Researcher: What is the target?

Modeller: It is an HTH arsR-type domain-containing protein from an unclassified Chitinophaga, and the sequence may cover just one domain. The site spans helices and adjoining loops, with a mix of hydrophobic and charged side chains. All structures and binding outcomes here are computed, not measured in a laboratory.

Researcher: The binder is a 124-residue nanobody, and both chains are numbered sequentially.

Target: MRQPDPFQAIADPGRREILFLLSKEKLSMNALAENFDISRPAVSKHVKILYEAGLIMITEQGRERYCELSAGI

Starting nanobody: QVQLVESGGGLVQAGDSLRLACAASGITFSLYTMGWFRQAPGKEREYIARISPSGLLTYYADSVKGRYTISRDNAKNTAYLQMNSLKPEDTANYYCAAARIYRRGTSEESVDYWGQGTQVTVSS

Folding the sequences together gives this model.
């Protein structure tokens, strides 16, 4: 799958909101999704776009997947 | 101790504008979705507007869409509701609300903190 352009990755206001929330704290996928009116799968698609653009990292802790901003950004 | 303090309510004529403010203390304001509810006499509290923590995403109930604008200033820990083209049916007590969880069709049950309310009365 082609890696998204960082500018395309942040064009969507919802994806910018995700980055804003993660700038404040690391959040589990479930906690992150609770901040939006769209479905959990739709939030997951946004997260995938940001991850593939190198803007966030995803780590597994137990049964949870946590999102956070990439250190190199 | 968390406080949400509404201001800007009052008595106005139909067609007038008002701006409500909600000053927050005791929370990390930039982590909260801010919203406004209203309750007219004898009616259930109505969810009318909300704004995401960054201010980028907004929602309006159909009853106020196009007439009301929600905004926030995270540096001042304050949310605002600009109300234009007011009608007598907008007469209500207006409540500021703060929630860490932002869900589709946010209900009263998901609100973490409420203000005391500010009365808006619109005469014909």
């Amino acid at each position: 799958m082609r890696q998204p352009d960082p500018f395309q990755a942040i064009a969507d206001p919802g994806r910018r909101e995700i980055l804003f929330l993660l700038s404040k704290e690391k959040l589990s996928m479930n906690a992150l999704a609770e901040n939006f009116d769209i479905s959990r799968p739709a939030v997951s698609k946004h997260v995938k776009i940001l991850y593939e653009a190198g803007l966030i990292m995803i780590t597994e802790q137990g049964r949870e997947r946590y999102c956070e901003l990439s250190a190199g950004i | 101790q968390v406080q949400l303090v509404e201001s800007g309510g009052g008595l106005v004529q139909a067609g007038d504008s008002l701006r409500l403010a909600c000053a927050a203390s005791g929370i990390t304001f930039s982590l909260y979705t801010m919203g406004w509810f209203r309750q007219a006499p004898g009616k259930e509290r109505e969810y009318i507007a909300r704004i995401s923590p960054s201010g980028l995403l907004t929602y309006y109930a159909d009853s106020v869409k196009g007439r009301y604008t929600i905004s926030r200033d995270n540096a001042k820990n304050t949310a605002y509701l600009q109300m234009n083209s007011l009608k007598p049916e907008d007469t209500a007590n207006y409540y500021c609300a703060a929630a860490r969880i932002y869900r589709r069709g946010t209900s009263e049950e998901s609100v973490d903190y409420w203000g005391q309310g500010t009365q808006v009365t619109v005469s014909s």

What happens if we change the binder's serine 54 to leucine, in CDR2?

Modeller: The variant scores level with the starting design, which remains the running best. Neither has a reliably predicted position on the target, so there are no contacts to compare.

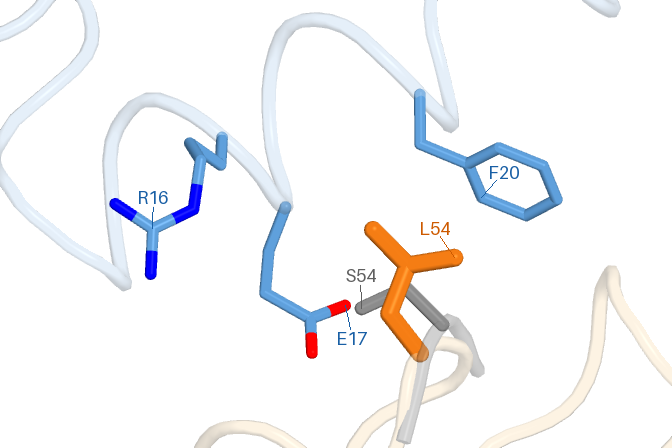
Serine 54 to leucine with target Arg16, Glu17 and Phe20, showing the old side chain in gray, the new in orange and target residues in blue. Only one of the repeated predictions is pictured each time, with dashes for its possible hydrogen bonds; the text follows the consensus of the predictions, so the two can differ.

Researcher: And arginine 100 to phenylalanine, in CDR3?

Modeller: That is predicted to bind worse, so Arg100 stays. An aromatic ring replaces a positive charge, but the placement is still too uncertain to explain the drop.

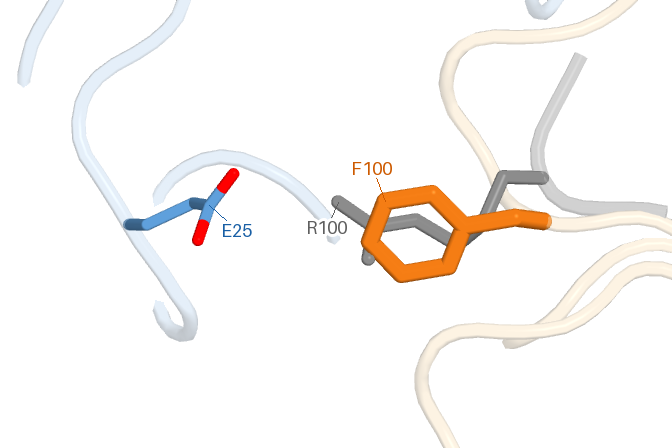
Arginine 100 to phenylalanine, with target Glu25.

Researcher: What about arginine 100 to lysine?

Modeller: It scores about the same as the start and is not kept. Lysine retains the charge that phenylalanine removes, which may suggest that charge is useful here, though the docking remains unresolved.

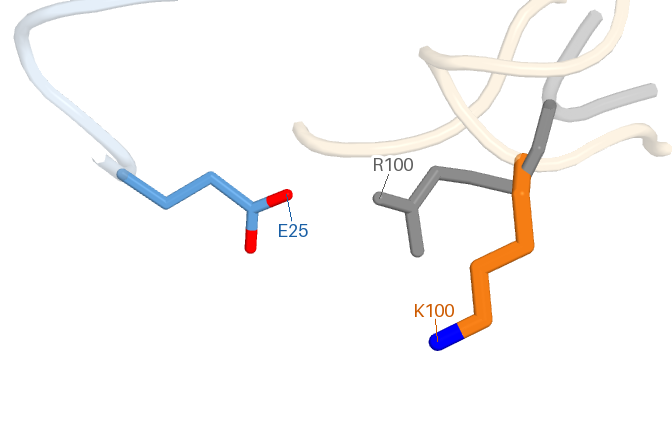
Arginine 100 to lysine, with target Glu25.

Researcher: How does proline 53 to tyrosine fare, in CDR2?

Modeller: It is about as likely to bind, by the model, so the running best is unchanged. A defined pose does appear: Tyr53 rests against the target's Phe20, Leu21 and Asn35, hydrogen-bonds to Asn35, and reaches Glu17 with a backbone hydrogen bond. Plausible contacts alone do not guarantee a gain.

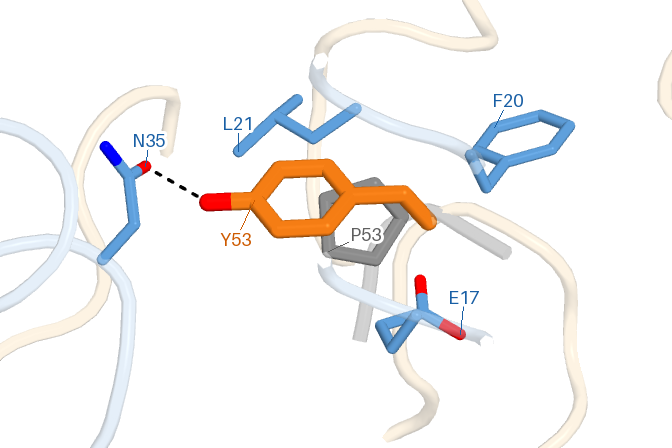
Proline 53 to tyrosine, with target Glu17, Phe20, Leu21 and Asn35.

Researcher: What does leucine 31 to tyrosine do, in CDR1?

Modeller: This variant scores above the start and becomes the running best. The nanobody now settles into a definite position, with Tyr31 against the target's Lys24. A broad ring probably makes a good surface for the long hydrocarbon stretch of lysine.

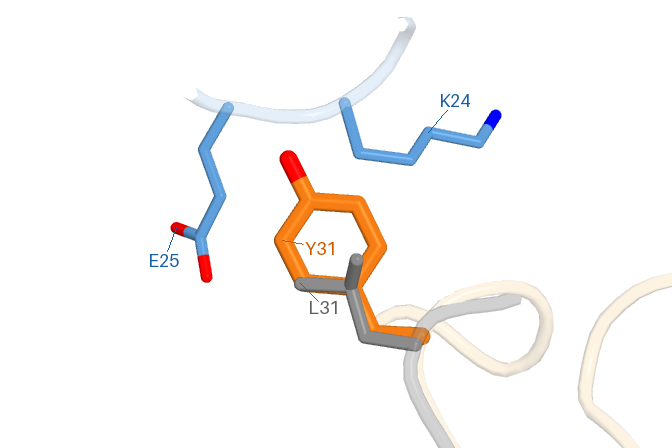
Leucine 31 to tyrosine, with target Lys24 and Glu25.

Researcher: With Tyr31 in place, what about serine 52 to alanine, in CDR2?

Modeller: Binding is predicted to be worse, and we keep serine. Ser52 sits against the target's Glu17 and hydrogen-bonds to it. With alanine the pose becomes uncertain, perhaps because the hydroxyl is removed with nothing to compensate.

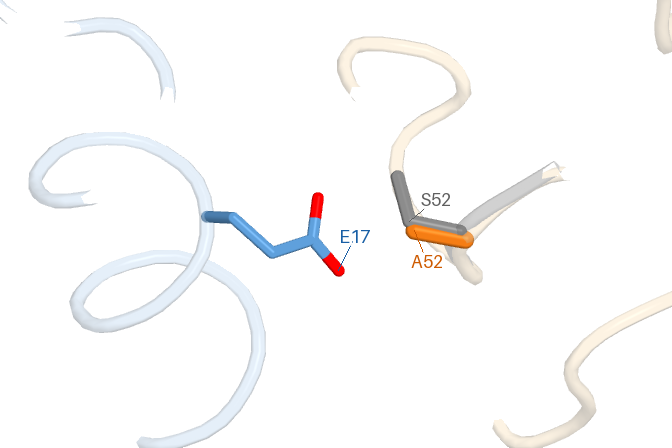
Serine 52 to alanine, with target Glu17.

Researcher: And tyrosine 31 to threonine?

Modeller: It scores below the running best, so Tyr31 stays. The ring that lay against the target's Lys24 is gone, and the docking is unresolved again. Since leucine also leaves it unresolved, the ring's reach or flat face seems to matter.

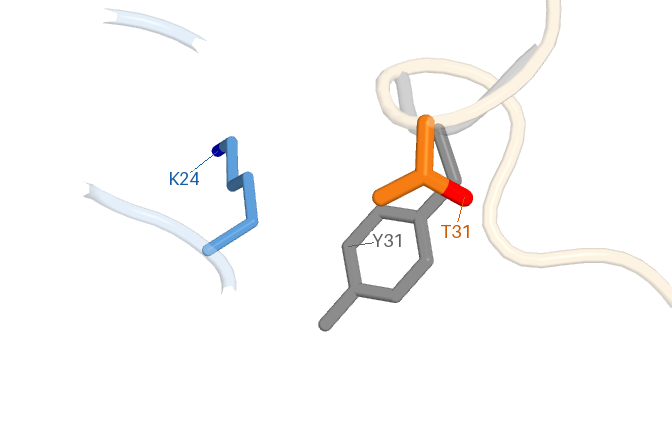
Tyrosine 31 to threonine, with target Lys24.

Researcher: What about serine 54 to glycine together with leucine 56 to phenylalanine, both in CDR2?

Modeller: The pair is predicted to bind better, and both enter the running best. Gly54 gives up serine's side-chain hydrogen bond to the target's Glu17 and its contact with Phe20, but keeps the backbone bond to Glu17. Leu56 touched only the target's Arg16, whereas Phe56 covers Pro13, Arg16 and Glu17 and adds a backbone bond to Glu17. The binder's Arg104 also gains a backbone bond to target Asp37. Glycine may ease the turn while the ring covers more helix, but neither mutation can be credited separately.

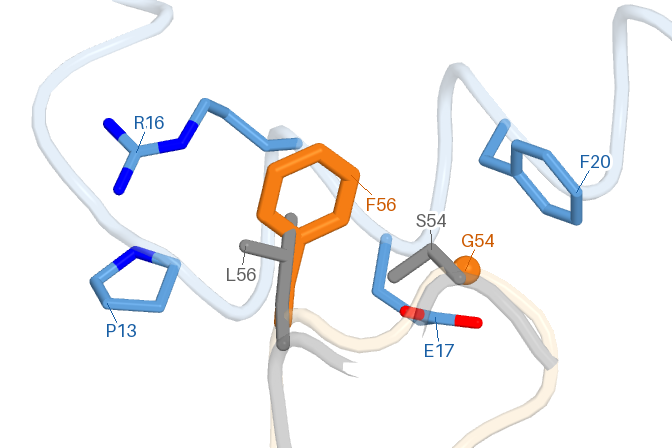
Serine 54 to glycine and leucine 56 to phenylalanine, with target Pro13, Arg16, Glu17 and Phe20.

Researcher: What follows from glycine 54 to glutamate?

Modeller: The variant is far less likely to bind, by the model, and Gly54 stays. Glu54 keeps the backbone bond but brings its own acid against the target's Glu17, and the pose shifts. The binder's Arg50 trades its salt bridge with target Asp37 for contacts with Glu34 and Asn35. Binder Ser30 loses its bond to target Lys24, and Phe56 leaves target Arg16. Repulsion between the two glutamates is a plausible cause.

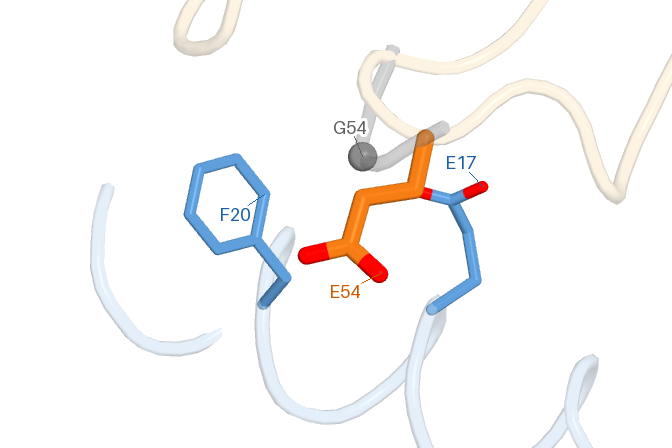
Glycine 54 to glutamate, with target Glu17 and Phe20.

Researcher: And isoleucine 101 to serine, in CDR3?

Modeller: Predicted binding is about unchanged, so we keep isoleucine. Ile101 leans on the target's Glu34, which serine only grazes. The binder's Arg104 loses its backbone bond to target Asp37, but Tyr59 picks up contact with Asp37, and Arg103 bonds to target Glu34 backbone to backbone. These changes may offset each other.

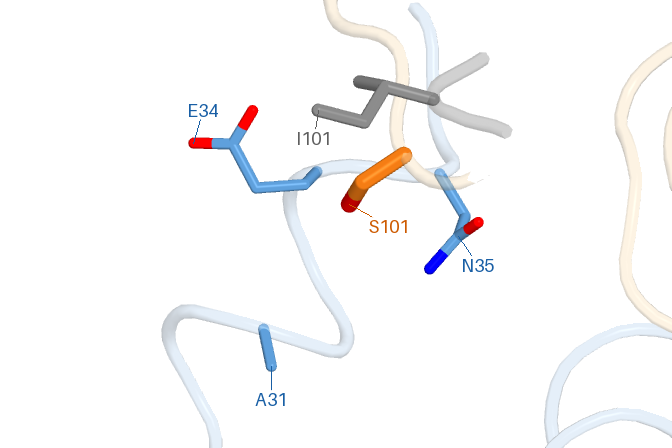
Isoleucine 101 to serine, with target Ala31, Glu34 and Asn35.

Researcher: How about leucine 57 to isoleucine, in CDR2?

Modeller: The two score alike, and Leu57 remains. Leucine touches the target's Pro13, Gly14, Glu17 and Phe36, while isoleucine keeps all but Phe36. A hydrophobic side chain of similar size appears to serve about as well.

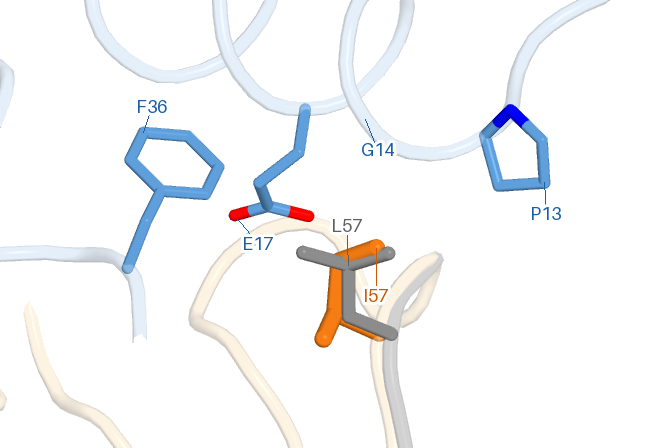
Leucine 57 to isoleucine, with target Pro13, Gly14, Glu17 and Phe36.

Researcher: What about serine 52 to asparagine?

Modeller: It scores far below the running best and is dropped. Serine's hydrogen bond and close fit to the target's Glu17 give way to no dependable pose at all. Asparagine can donate hydrogen bonds too, so its longer shape may be the problem.

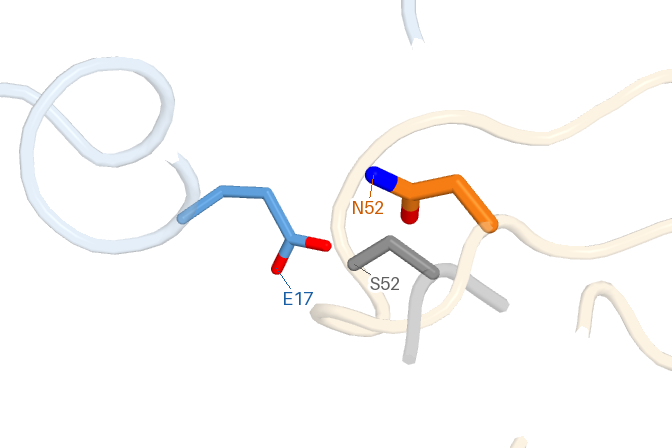
Serine 52 to asparagine, with target Glu17.

Researcher: And proline 53 to valine?

Modeller: That is less likely to bind, by the model, so Pro53 stays. Valine keeps proline's contacts with the target's Phe20 and Leu21 and adds a backbone bond to Glu17. The losses are in CDR3, where Arg100 parts from target Glu25, Ile101 from Glu34 and Arg104 from Asp37. The local contacts do not explain these distant changes.

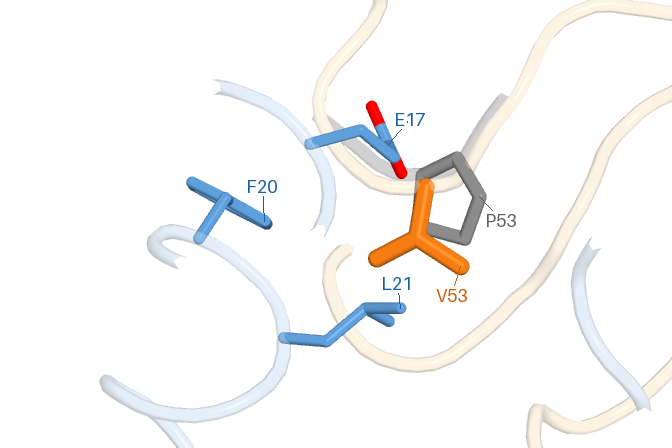
Proline 53 to valine, with target Glu17, Phe20 and Leu21.

Researcher: What does tyrosine 102 to aspartate do, in CDR3?

Modeller: It is predicted to bind far better and becomes the running best. Tyr102 lay against the target's Asn35, Phe36 and Asp37, with a backbone bond to Phe36, whereas Asp102 merely brushes Ala31 and Glu34. The gains lie elsewhere. The binder's Tyr59 now meets target Phe36 and bonds to the backbone of Asn35, and Tyr31 bonds to the backbone of target Lys24. Ile101 moves from target Glu34 to Leu21, Glu25 and Leu27, while Arg104 loses its backbone bond to target Asp37. Removing the bulky ring probably lets the loops settle into a better arrangement.

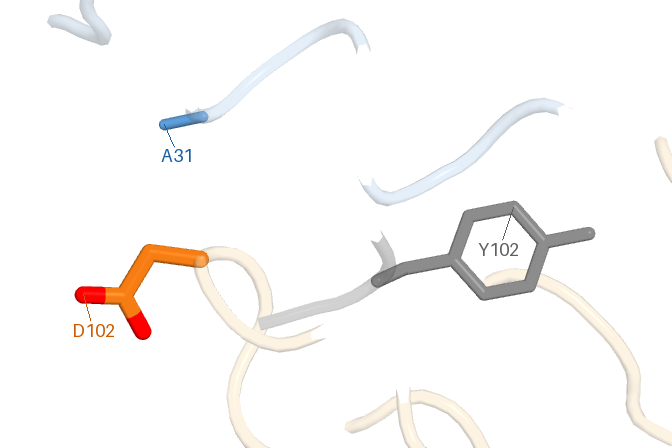
Tyrosine 102 to aspartate, with target Ala31 and the old binder laid onto the new pose.

Researcher: From there, what about threonine 33 to alanine, in CDR1?

Modeller: The variant scores far below the running best, so threonine stays. Thr33 has only a light contact with the target's Asn35, and alanine has no lasting one. Yet the binder's Tyr59 loses its hold on both Asn35 and Phe36, which suggests that Thr33 supports the interface indirectly.

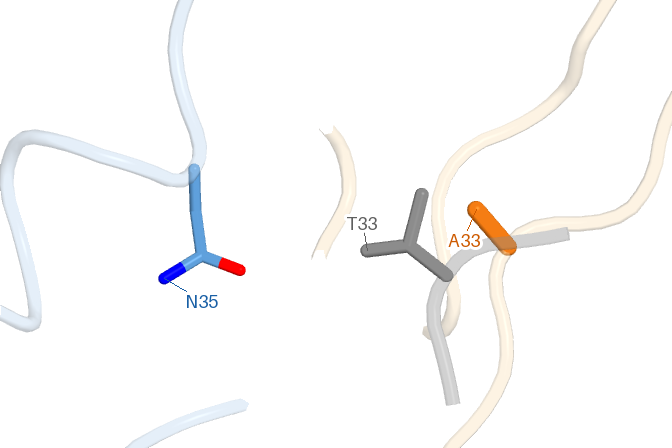
Threonine 33 to alanine, with target Asn35.

Researcher: And serine 52 to proline together with isoleucine 101 to valine?

Modeller: The pair is about as likely to bind, by the model, and neither is carried forward. Pro52 loses serine's hydrogen bond but nestles against the target's Glu17 and Asn35. Val101 retains contact with target Leu21 and Leu27 and the backbone bond to Asn35, but no longer reaches Glu25. The binder's Thr33 gains a hydrogen bond to target Asn35 as Tyr59 loses one, and Leu57 leaves target Glu17. Evidently the serine hydroxyl is dispensable in this combination.

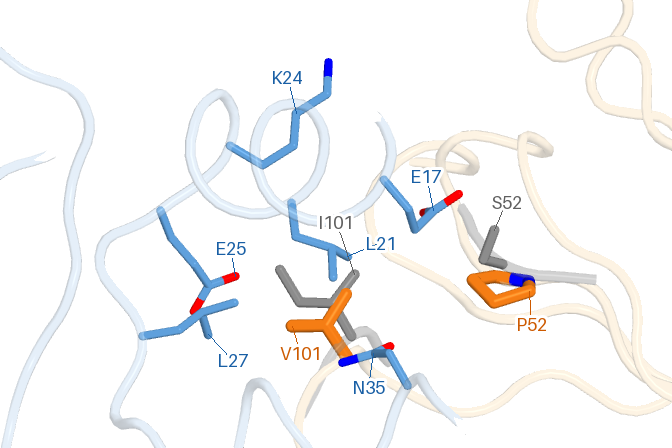
Serine 52 to proline and isoleucine 101 to valine, with target Glu17, Leu21, Glu25, Leu27 and Asn35.

Researcher: What about isoleucine 101 to valine alone?

Modeller: Alone it is predicted to bind far worse, so Ile101 stays. Valine again falls short of the target's Glu25. The binder's Tyr31 loses its bond to target Lys24 and Arg104 leaves target Glu34, though Asp102 settles against target Ala31. The comparison suggests that Pro52 compensates for valine. Serine was tolerated at 101 before Asp102 arrived, so isoleucine's length seems to matter only in the rearranged interface.

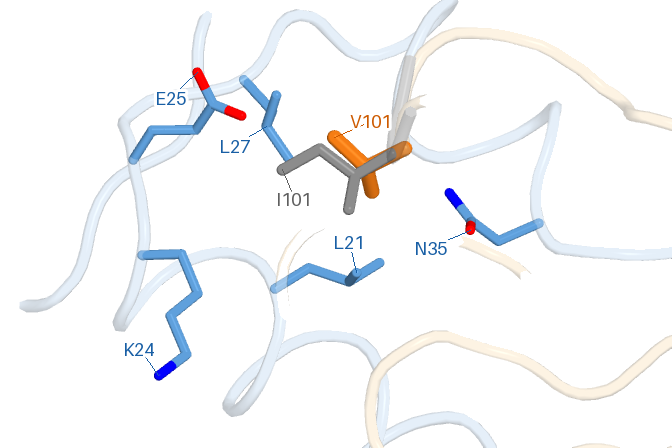
Isoleucine 101 to valine, with target Leu21, Lys24, Glu25, Leu27 and Asn35.

Researcher: And leucine 57 to serine?

Modeller: It is far less likely to bind, by the model, and leucine stays. Serine leaves the target's Pro13 and Gly14 and only skims Glu17 and Phe36. The binder's Tyr59 loses target Asn35 and Phe36, Arg104 loses its bond to the Phe36 backbone, and Asp102 comes near the like-charged target Glu25. Given that isoleucine was tolerated, this position probably needs hydrophobic bulk.

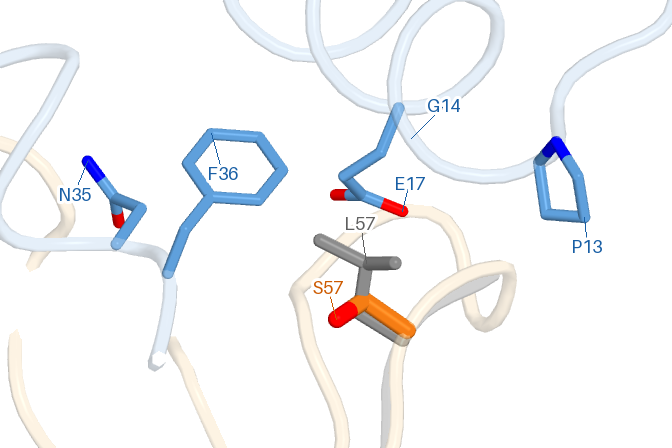
Leucine 57 to serine, with target Pro13, Gly14, Glu17, Asn35 and Phe36.

Researcher: Which design is best overall?

Modeller: The one combining leucine 31 to tyrosine, serine 54 to glycine, leucine 56 to phenylalanine and tyrosine 102 to aspartate. It is predicted to bind far better than the start, with a confidently modelled interface.

Final nanobody: QVQLVESGGGLVQAGDSLRLACAASGITFSYYTMGWFRQAPGKEREYIARISPGGFLTYYADSVKGRYTISRDNAKNTAYLQMNSLKPEDTANYYCAAARIDRRGTSEESVDYWGQGTQVTVSS

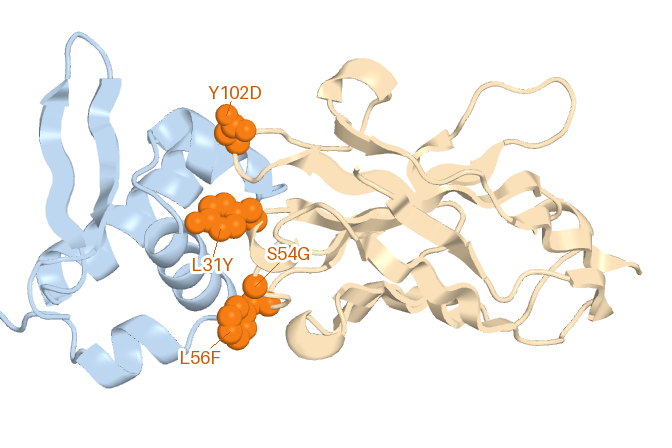
The whole final complex, with the target in pale blue, the binder in pale orange and side chains that differ from the start as orange spheres.

Researcher: So what does this target want from a binder?

Modeller: The predictions favor a CDR2 that surrounds the target's Glu17 with hydrogen bonds, from Ser52 and the backbones of Gly54, Gly55 and Phe56. Around these, the binder's Pro53 covers target Phe20 and Leu21, while Phe56 and a sizeable aliphatic residue at 57 cover the region of target Pro13.

They also favor an aromatic ring at binder position 31 against target Lys24, and Ile101 against target Leu21 and Leu27. Small Asp102 seems to leave room for Tyr59 to meet target Asn35 and Phe36, with support from Thr33. Binder arginines pair with the target's acids, Arg100 with Glu25, and Arg50 and Arg104 with Asp37.

On the binder, the predictions argue against an acid at 54, alanine or asparagine at 52, valine at 53, phenylalanine at 100 and tyrosine at 102. They also disfavor shrinking the side chains at 31, 33 or 57, or shortening Ile101 without a compensating mutation.